# Editing a nanobody against a DUF732 domain-containing protein from Auritidibacter

Target: MNTTTRTLTAISVATLALTGCTQTQEEPTTPQTSPDTTLQDNAYIQQLGDHYVTGNREELLHIGYEHVCYLLEEQHTINGRVIEGTISSTADNNDIQPYTAGRIVEASTDYLCPEVQNNFEPDVYQTGPYKNKTFY

Starting nanobody, numbered sequentially rather than by an antibody scheme: QVQLQESGGGLVQAGGSLRLSCAASGTTVSSYSTGWYRQAPGKQREWVAGITTIGTPLYADFVKGRFTISRDNAKNTVFLQMNSLKPEDTAVYYCNRRYDYRGRGIGPWGKGTQVTVSS

The two are predicted to dock like this:
């Protein structure tokens, strides 16, 4: 690439399409194939099992993806109160114990929707399921 | 092409109720998670409630207990029943679907339906 950059002048700018045009395109309107999530799904289920949370695989994945991840992905900022509220609603809406819900929330943010951690405030790491997750 | 049409907004006194509708065409409402959002003048659009593919309702804290989301597959429509309305609920309400990338992505926004709550 760089060895043939003798065309770096205004022509190079045009050929590299460096104009700051904003993309304004509609989202796809047809169903899209789901990405292969086998490895992350398995890790999620394994972590739950390591903490003695067992049950129907499809149901556990549904709670993780469609309840926990959906709720947290809609939050602009995720602090400890948001995490505790997510645990509480997961327990109530799915008729499961708060301990089980806490493990599901933790495993979901670890494996199913890890990008929500980009919105975590520091006090999240002082809530029950995250208390010992210090990164070094 | 998937299209969602919002309706059911209007003017109501505080304490009153409205039922919003999100009618879908080009898709089956149970094939995607659906969310209700609102935007008041000068504020960012905010999520209000959602319903998952299997019908699990989800609510933002500020509306929980007052709003009920539901889905009628025969009508291909998602509803938002809004009770005990407050002036703070005044906004344009939108529905939108989430793509099946494990709840990632969101469809294009429609025109919405205006809800105005007078004191």
């Amino acid at each position: 690439m760089n060895t043939t950059t003798r065309t770096l002048t205004a022509i190079s700018v045009a050929t590299l399409a460096l104009t700051g045009c904003t993309q304004t395109q509609e989202e796809p309107t047809t169903p899209q194939t789901s990405p292969d999530t086998t490895l992350q799904d398995n890790a999620y289920i394994q972590q739950l099992g390591d903490h003695y949370v067992t049950g129907n695989r499809e149901e556990l994945l549904h709670i993780g993806y469609e309840h926990v991840c959906y709720l947290l992905e809609e939050q602009h900022t995720i602090n400890g109160r948001v995490i505790e509220g997510t645990i509480s609603s997961t327990a109530d809406n799915n008729d499961i114990q708060p301990y089980t819900a806490g493990r599901i929330v933790e495993a979901s943010t670890d494996y199913l929707c890890p990008e929500v951690q980009n919105n975590f405030e520091p006090d999240v790491y002082q809530t029950g399921p995250y208390k010992n997750k210090t990164f070094y | 092409q998937v299209q969602l049409q919002e309706s059911g907004g209007g003017l109501v006194q505080a304490g009153g109720s409205l039922r919003l509708s999100c009618a879908a065409s080009g898709t089956t409402v149970s094939s995607y998670s659906t969310g209700w959002y609102r935007q008041a003048p000068g504020k960012q659009r905010e999520w209000v409630a959602g319903i998952t593919t299997i019908g699990t309702p989800l609510y933002a804290d500020f509306v929980k207990g007052r709003f009920t989301i539901s889905r009628d597959n025969a009508k291909n429509t998602v509803f938002l029943q809004m009770n005990s309305l407050k002036p703070e609920d005044t906004a344009v309400y939108y529905c939108n679907r989430r793509y099946d990338y494990r709840g990632r992505g969101i469809g294009p926004w429609g025109k919405g339906t205006q809800v105005t709550v007078s004191s």

All structures and binding outcomes here are computed, and none has been tested experimentally.

## Round 1: aspartate in place of Ile54, isoleucine in place of Thr56

In the nanobody's CDR2, Ile54 rests against target His62, while Thr56 grazes target His67. The modelled interface improves, and this variant becomes the parent, the design that subsequent edits build on.

Asp54 keeps the His62 contact and hydrogen-bonds to both histidines, while Ile56 lies against target His67 and Asn93. These gains apparently outweigh placing a carboxylate near target Glu66 and losing some packing by binder Trp47, Thr53 and Leu58 as the pose shifts. Neither edit can be credited alone.

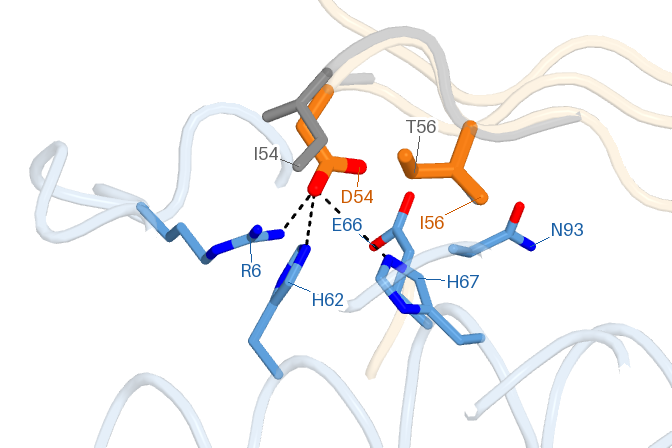
Asp54 and Ile56 (orange) with the overlaid old side chains (gray), near target His62, Glu66, His67 and Asn93 (blue). In every panel, a dashed line is a polar contact in that particular model; only those that persist from model to model count as bonds in the text.

## Round 2: glycine in place of Ser31, phenylalanine in place of Tyr99

Neither Ser31 in CDR1 nor Tyr99 in CDR3 touches the target consistently. The variant scores far below the parent and is dropped.

No reliable binding mode emerges. Lost contacts cannot explain this, though glycine might loosen CDR1.

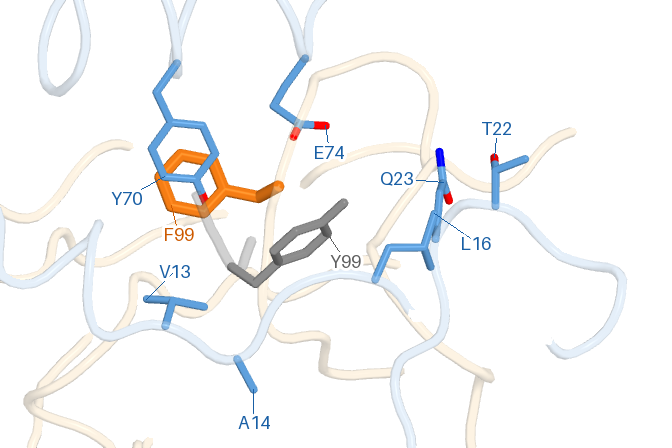
Phenylalanine in place of Tyr99, overlaid on the parent's pose, with target Tyr70 and Glu74.

## Round 3: isoleucine in place of Gly50, asparagine in place of Ile106

Gly50 in CDR2 brushes target Tyr70; Ile106 in CDR3 has no lasting contact. The pair is predicted to diminish binding sharply, so the parent stays.

The complex cannot be modelled with confidence. A branched side chain at position 50 may crowd Tyr70, although Asn106 could also be responsible.

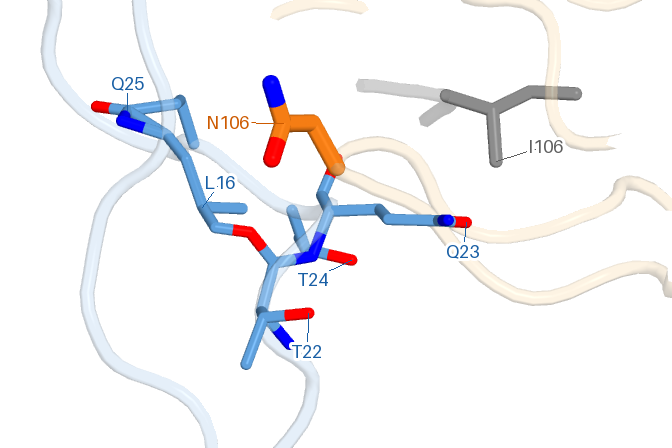
Asparagine in place of Ile106, overlaid on the parent's pose, near target Leu16 and Thr22.

## Round 4: glutamine in place of Tyr101

Tyr101 in CDR3 leans on target Tyr65 and Glu66. This edit is expected to reduce affinity greatly and is discarded.

The nanobody's placement becomes uncertain, suggesting that a flexible amide cannot replace the broad aromatic surface.

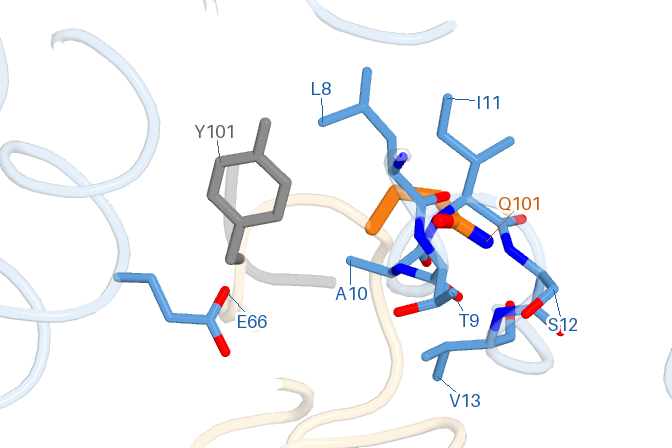
Glutamine in place of Tyr101, overlaid on the parent's pose, with target Glu66 among the residues drawn.

## Round 5: glycine in place of Ser33, glutamine in place of Gly107

Ser33 in CDR1 hydrogen-bonds to target Glu66 and touches Tyr70; Gly107 in CDR3 makes no regular contact. The modelled interface deteriorates badly, and neither edit is kept.

No convincing pose remains. Glycine removes the side chain meeting Glu66 and Tyr70, while Gln107 might restrict the CDR3 backbone.

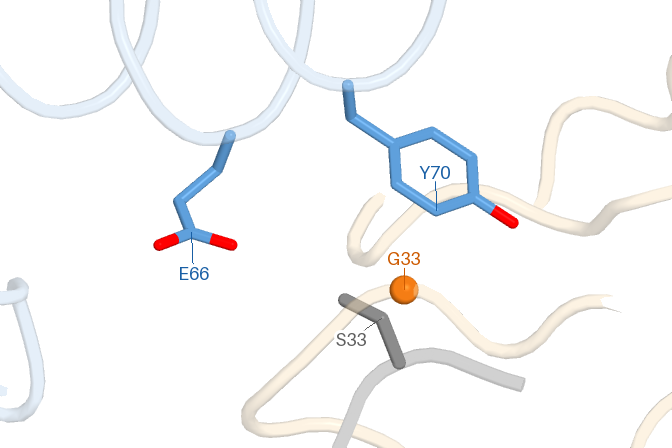
Glycine in place of Ser33, beside target Glu66 and Tyr70.

## Round 6: isoleucine in place of Ser33

The same serine, with its bond to target Glu66 and contact with Tyr70, now changes alone. The variant scores far above the parent and replaces it.

Ile33 packs against both residues. As the pose adjusts, binder Trp47 gains packing and a hydrogen bond with Tyr70, and binder Thr53 regains its packing on Glu66, although binder Thr34 loses its backbone bond to Tyr70. Filling this space with nonpolar bulk seems worth more than serine's hydrogen bond.

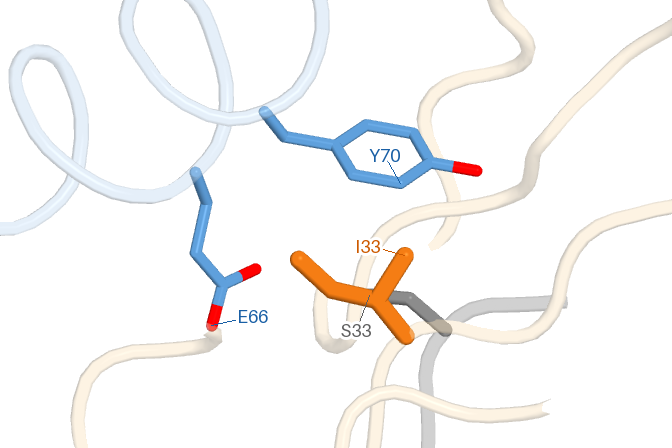
Isoleucine in place of Ser33, beside target Glu66 and Tyr70.

## Round 7: threonine in place of Pro57, phenylalanine in place of Leu58

In CDR2, Pro57 has no persistent contact, and Leu58 sits against target Tyr70. Together the edits are expected to enhance affinity, and both enter the parent.

Phe58 spans target His67, Tyr70 and Leu71, while binder Trp47 gives up its packing on Tyr70. The wider ring plausibly covers this helical surface better. Thr57 stays out of steady contact, but could contribute through the backbone.

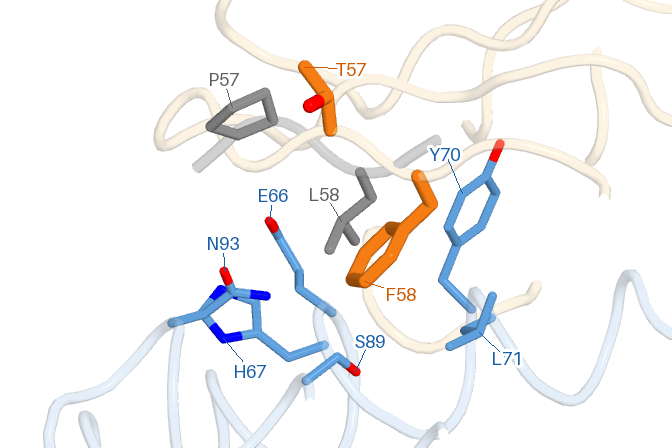
Thr57 and Phe58 in place of proline and leucine, near target His67, Tyr70 and Leu71.

## Round 8: glutamine in place of Tyr101, threonine in place of Ile106

In this parent's CDR3, Tyr101 only skims target Tyr65 and Glu66, and Ile106 remains unengaged. Predicted binding diminishes greatly, leaving the parent unchanged.

The pose moves, with Gln101 just reaching Glu66 and Thr106 making no stable contact. Such small contact changes do not explain the loss.

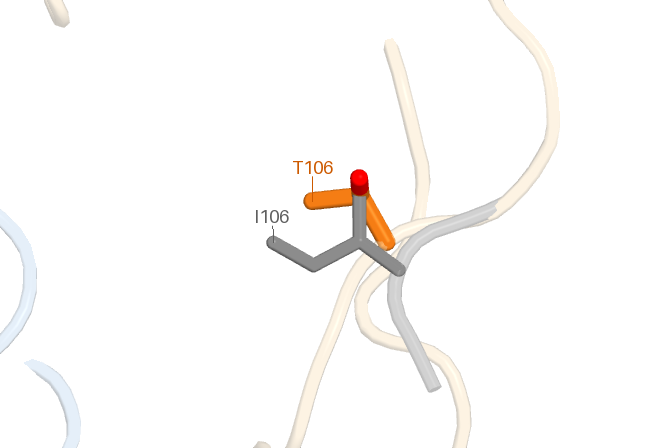
Threonine in place of Ile106, with no target residue close enough to draw.

## Round 9: isoleucine in place of Thr52, valine in place of Thr53

Both CDR2 threonines press against target Glu66, and Thr53 hydrogen-bonds to it through backbone and side chain. The variant scores well below the parent and is set aside.

It has no dependable pose. Removing the hydroxyls probably leaves the Glu66 carboxylate covered but short of polar partners.

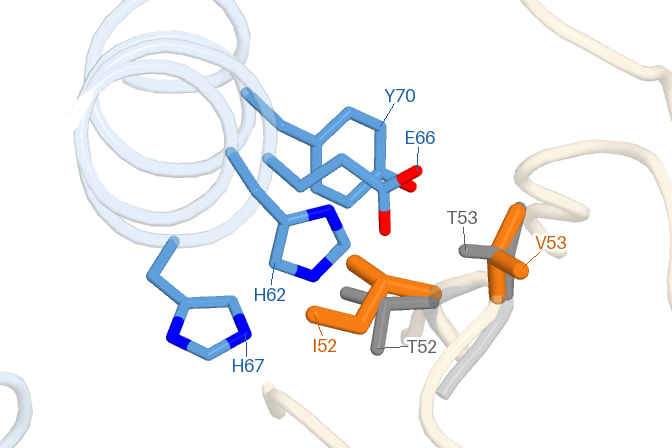
Ile52 and Val53 in place of the threonines, overlaid on the parent's pose, near target Glu66.

## Round 10: lysine in place of Ile33, leucine in place of Arg102

Binder Ile33 contacts target Glu66 and Tyr70. Arg102 in CDR3 forms a salt bridge with target Asp41, hydrogen-bonds to Thr37 and lies along Tyr65. A steep reduction in affinity is expected, and the parent stands.

The docking becomes unreliable. Leucine cannot make arginine's polar interactions, and lysine puts a charge where nonpolar packing was favored; either could be the cause.

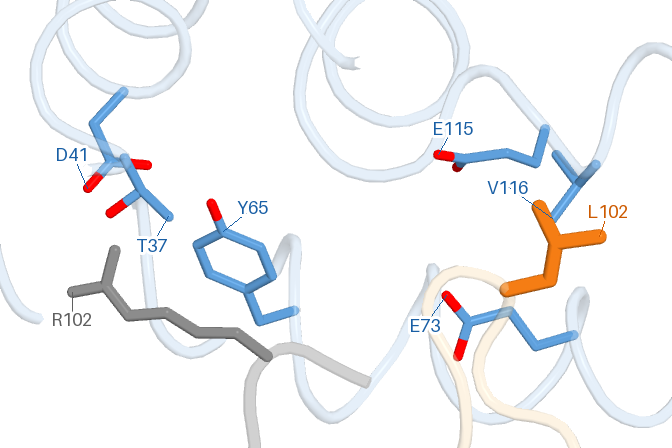
Leucine in place of Arg102, overlaid on the parent's pose, near target Thr37, Asp41 and Tyr65.

## Round 11: glutamine in place of Tyr101

Binder Tyr101, in light contact with target Tyr65 and Glu66, is edited without the change at 106. The modelled interface deteriorates severely, and tyrosine is retained.

Gln101 grazes only Glu66, and in the shifted pose binder Asp54 no longer packs against target His62. Glutamine alone thus suffices for a large loss, perhaps because the ring supports CDR3's shape.

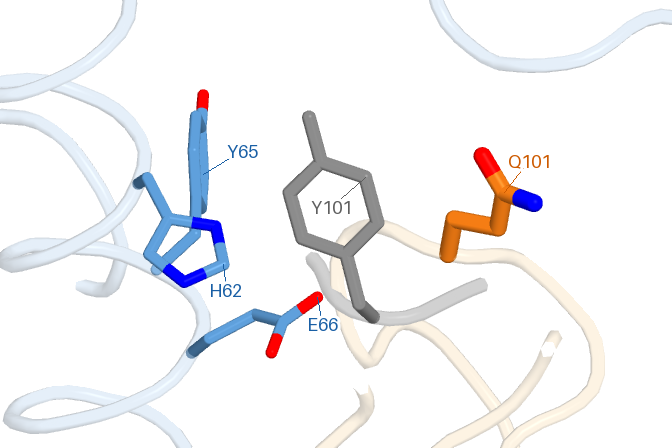
Glutamine in place of Tyr101, near target His62, Tyr65 and Glu66.

## Round 12: serine in place of Thr53, leucine in place of Phe58

In CDR2, Thr53 bonds to and packs against target Glu66, while Phe58 covers His67, Tyr70 and Leu71. This combination scores below the parent and is not carried forward.

Ser53 preserves the hydrogen bonds but loses the packing, and Leu58 reaches only Tyr70. Binder Trp47 settles back onto Tyr70, apparently without compensating for the smaller side chains.

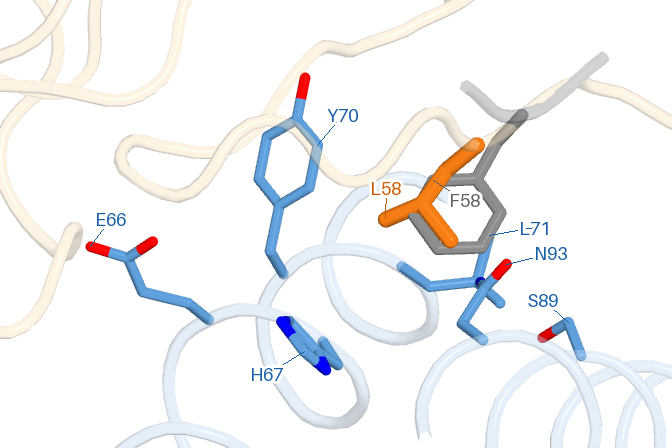
Leucine in place of Phe58, near target His67, Tyr70 and Leu71.

## Round 13: histidine in place of Asp54, valine in place of Arg102

Binder Asp54 hydrogen-bonds to target His62 and His67, and binder Arg102 engages target Thr37, Asp41 and Tyr65. The edits are predicted to diminish binding heavily and are dropped.

No trustworthy complex results. Valine cannot pair with Asp41, and histidine may fit poorly beside the target's histidines, but the effects cannot be separated.

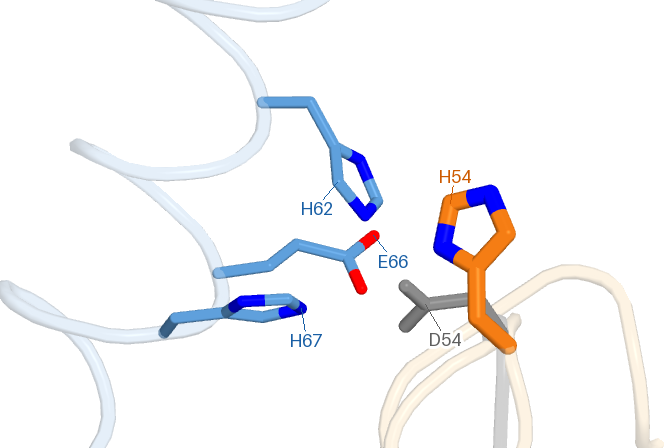
Histidine in place of Asp54, overlaid on the parent's pose, near target His62, Glu66 and His67.

## Round 14: methionine in place of Thr52, tryptophan in place of Phe58

Within CDR2, Thr52 touches target Glu66, and Phe58 lies across His67, Tyr70 and Leu71. The result scores far below the parent, which is kept.

The binding mode is unresolved. Both replacements are larger, so crowding against the helix is a reasonable suspicion.

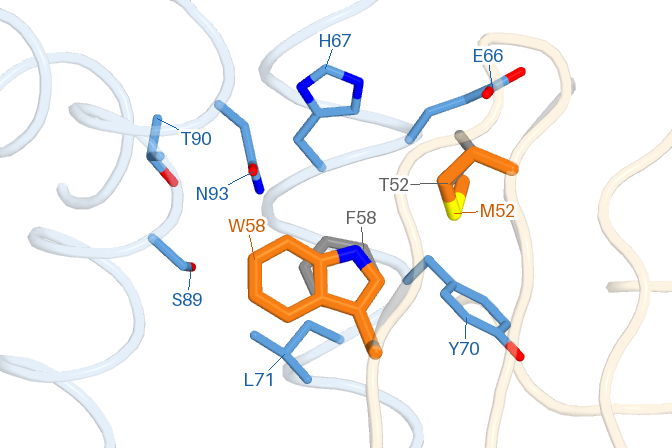
Met52 and Trp58 in place of threonine and phenylalanine, overlaid on the parent's pose, near target Glu66, His67, Tyr70 and Leu71.

## Round 15: alanine in place of Asp54, lysine in place of Arg104

Binder Asp54 bonds to target His62 and His67, whereas Arg104 in CDR3 has no sustained contact in this parent. Expected affinity falls sharply, and both edits are discarded.

The nanobody finds no well-defined position. Alanine's inability to bond to the histidines is the simpler explanation, though Lys104 is untested alone.

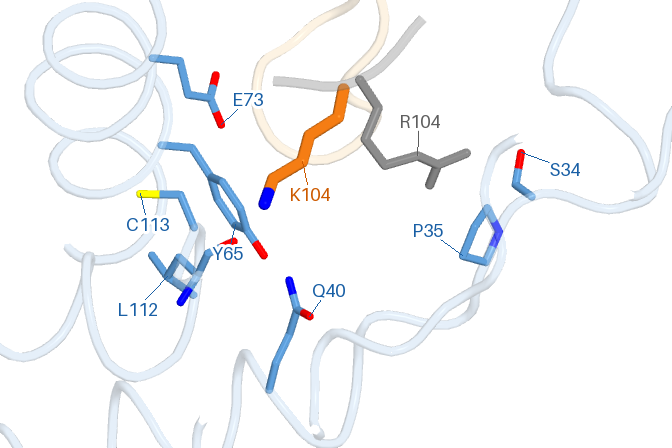
Lysine in place of Arg104, overlaid on the parent's pose, near target Gln40, Tyr65 and Glu73.

## Round 16: glutamine in place of Ile56, methionine in place of Arg98

Ile56 in CDR2 rests on target His67 and Asn93. Arg98 in CDR3 lies against target Tyr70 and forms salt bridges with Glu73 and Glu74. The modelled interface deteriorates drastically, so the parent holds.

No credible pose is found. Methionine offers the glutamates no countercharge, and glutamine may pack less well than isoleucine.

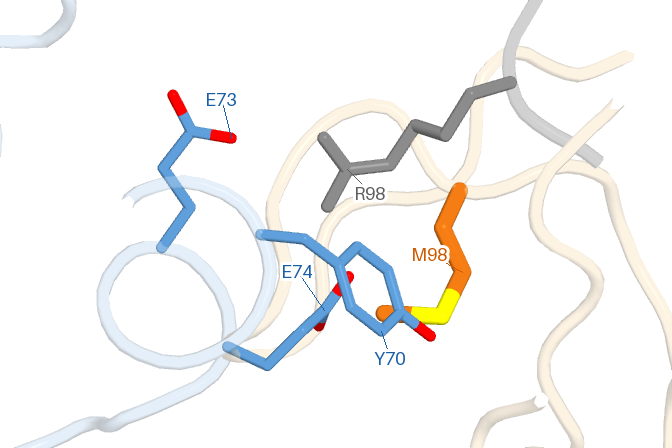
Methionine in place of Arg98, overlaid on the parent's pose, near target Tyr70, Glu73 and Glu74.

## Round 17: tryptophan in place of Arg102

Binder Arg102, which meets target Thr37, Asp41 and Tyr65, changes by itself. Tryptophan is predicted to diminish binding greatly and is not adopted.

The model gives no secure placement. Together with the leucine and valine variants, this suggests that hydrophobic surface cannot substitute for arginine's charge and reach.

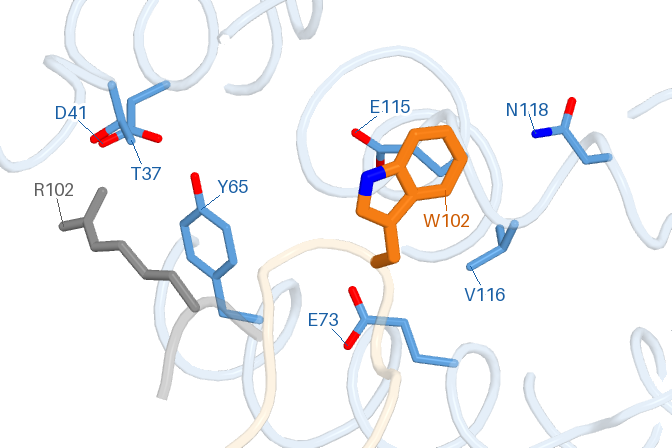
Tryptophan in place of Arg102, overlaid on the parent's pose, near target Thr37, Asp41 and Tyr65.

## The final design and what this target wants

The best design comes from round 7 and carries Ile33, Asp54, Ile56, Thr57 and Phe58. It scores far above the start, with a confidently predicted interface.

Final nanobody: QVQLQESGGGLVQAGGSLRLSCAASGTTVSSYITGWYRQAPGKQREWVAGITTDGITFYADFVKGRFTISRDNAKNTVFLQMNSLKPEDTAVYYCNRRYDYRGRGIGPWGKGTQVTVSS

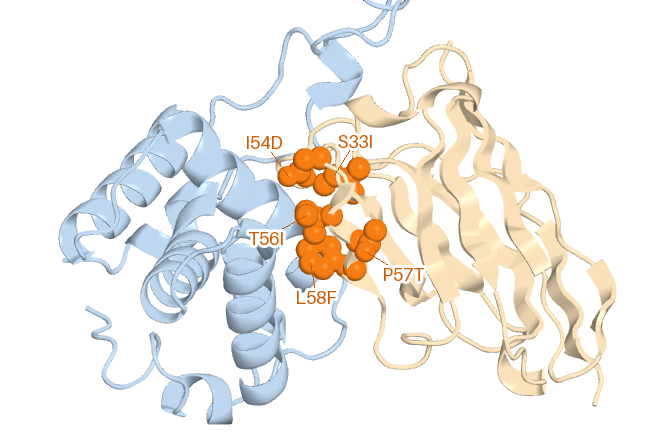
The final complex, with the target pale blue, the nanobody pale orange and the changed side chains as orange spheres.

The predictions favor close packing along the target's helical face from His62 to Glu74. Binder position 33 prefers a branched nonpolar side chain against Glu66 and Tyr70, the clearest single gain. Isoleucine at 56 and phenylalanine at 58 extend coverage over His67, Leu71 and Asn93, though each arrived alongside another edit.

Polar partners surround this packing: binder Thr52 and Thr53 at target Glu66, Asp54 at the histidines, Arg98 at Glu73 and Glu74, and Arg102 at Asp41. In the framework, Tyr37 bonds to target Glu74, Trp47 to Tyr70, and Asp61 pairs with Arg81.

The predictions argue most directly against tryptophan at 102 and glutamine at 101, despite that tyrosine's light contact. Paired edits also caution against neutralizing Arg98, removing Asp54's carboxylate or Thr53's hydroxyl, adding bulk at 50 or 52, and assuming that loop residues without target contacts are free to change.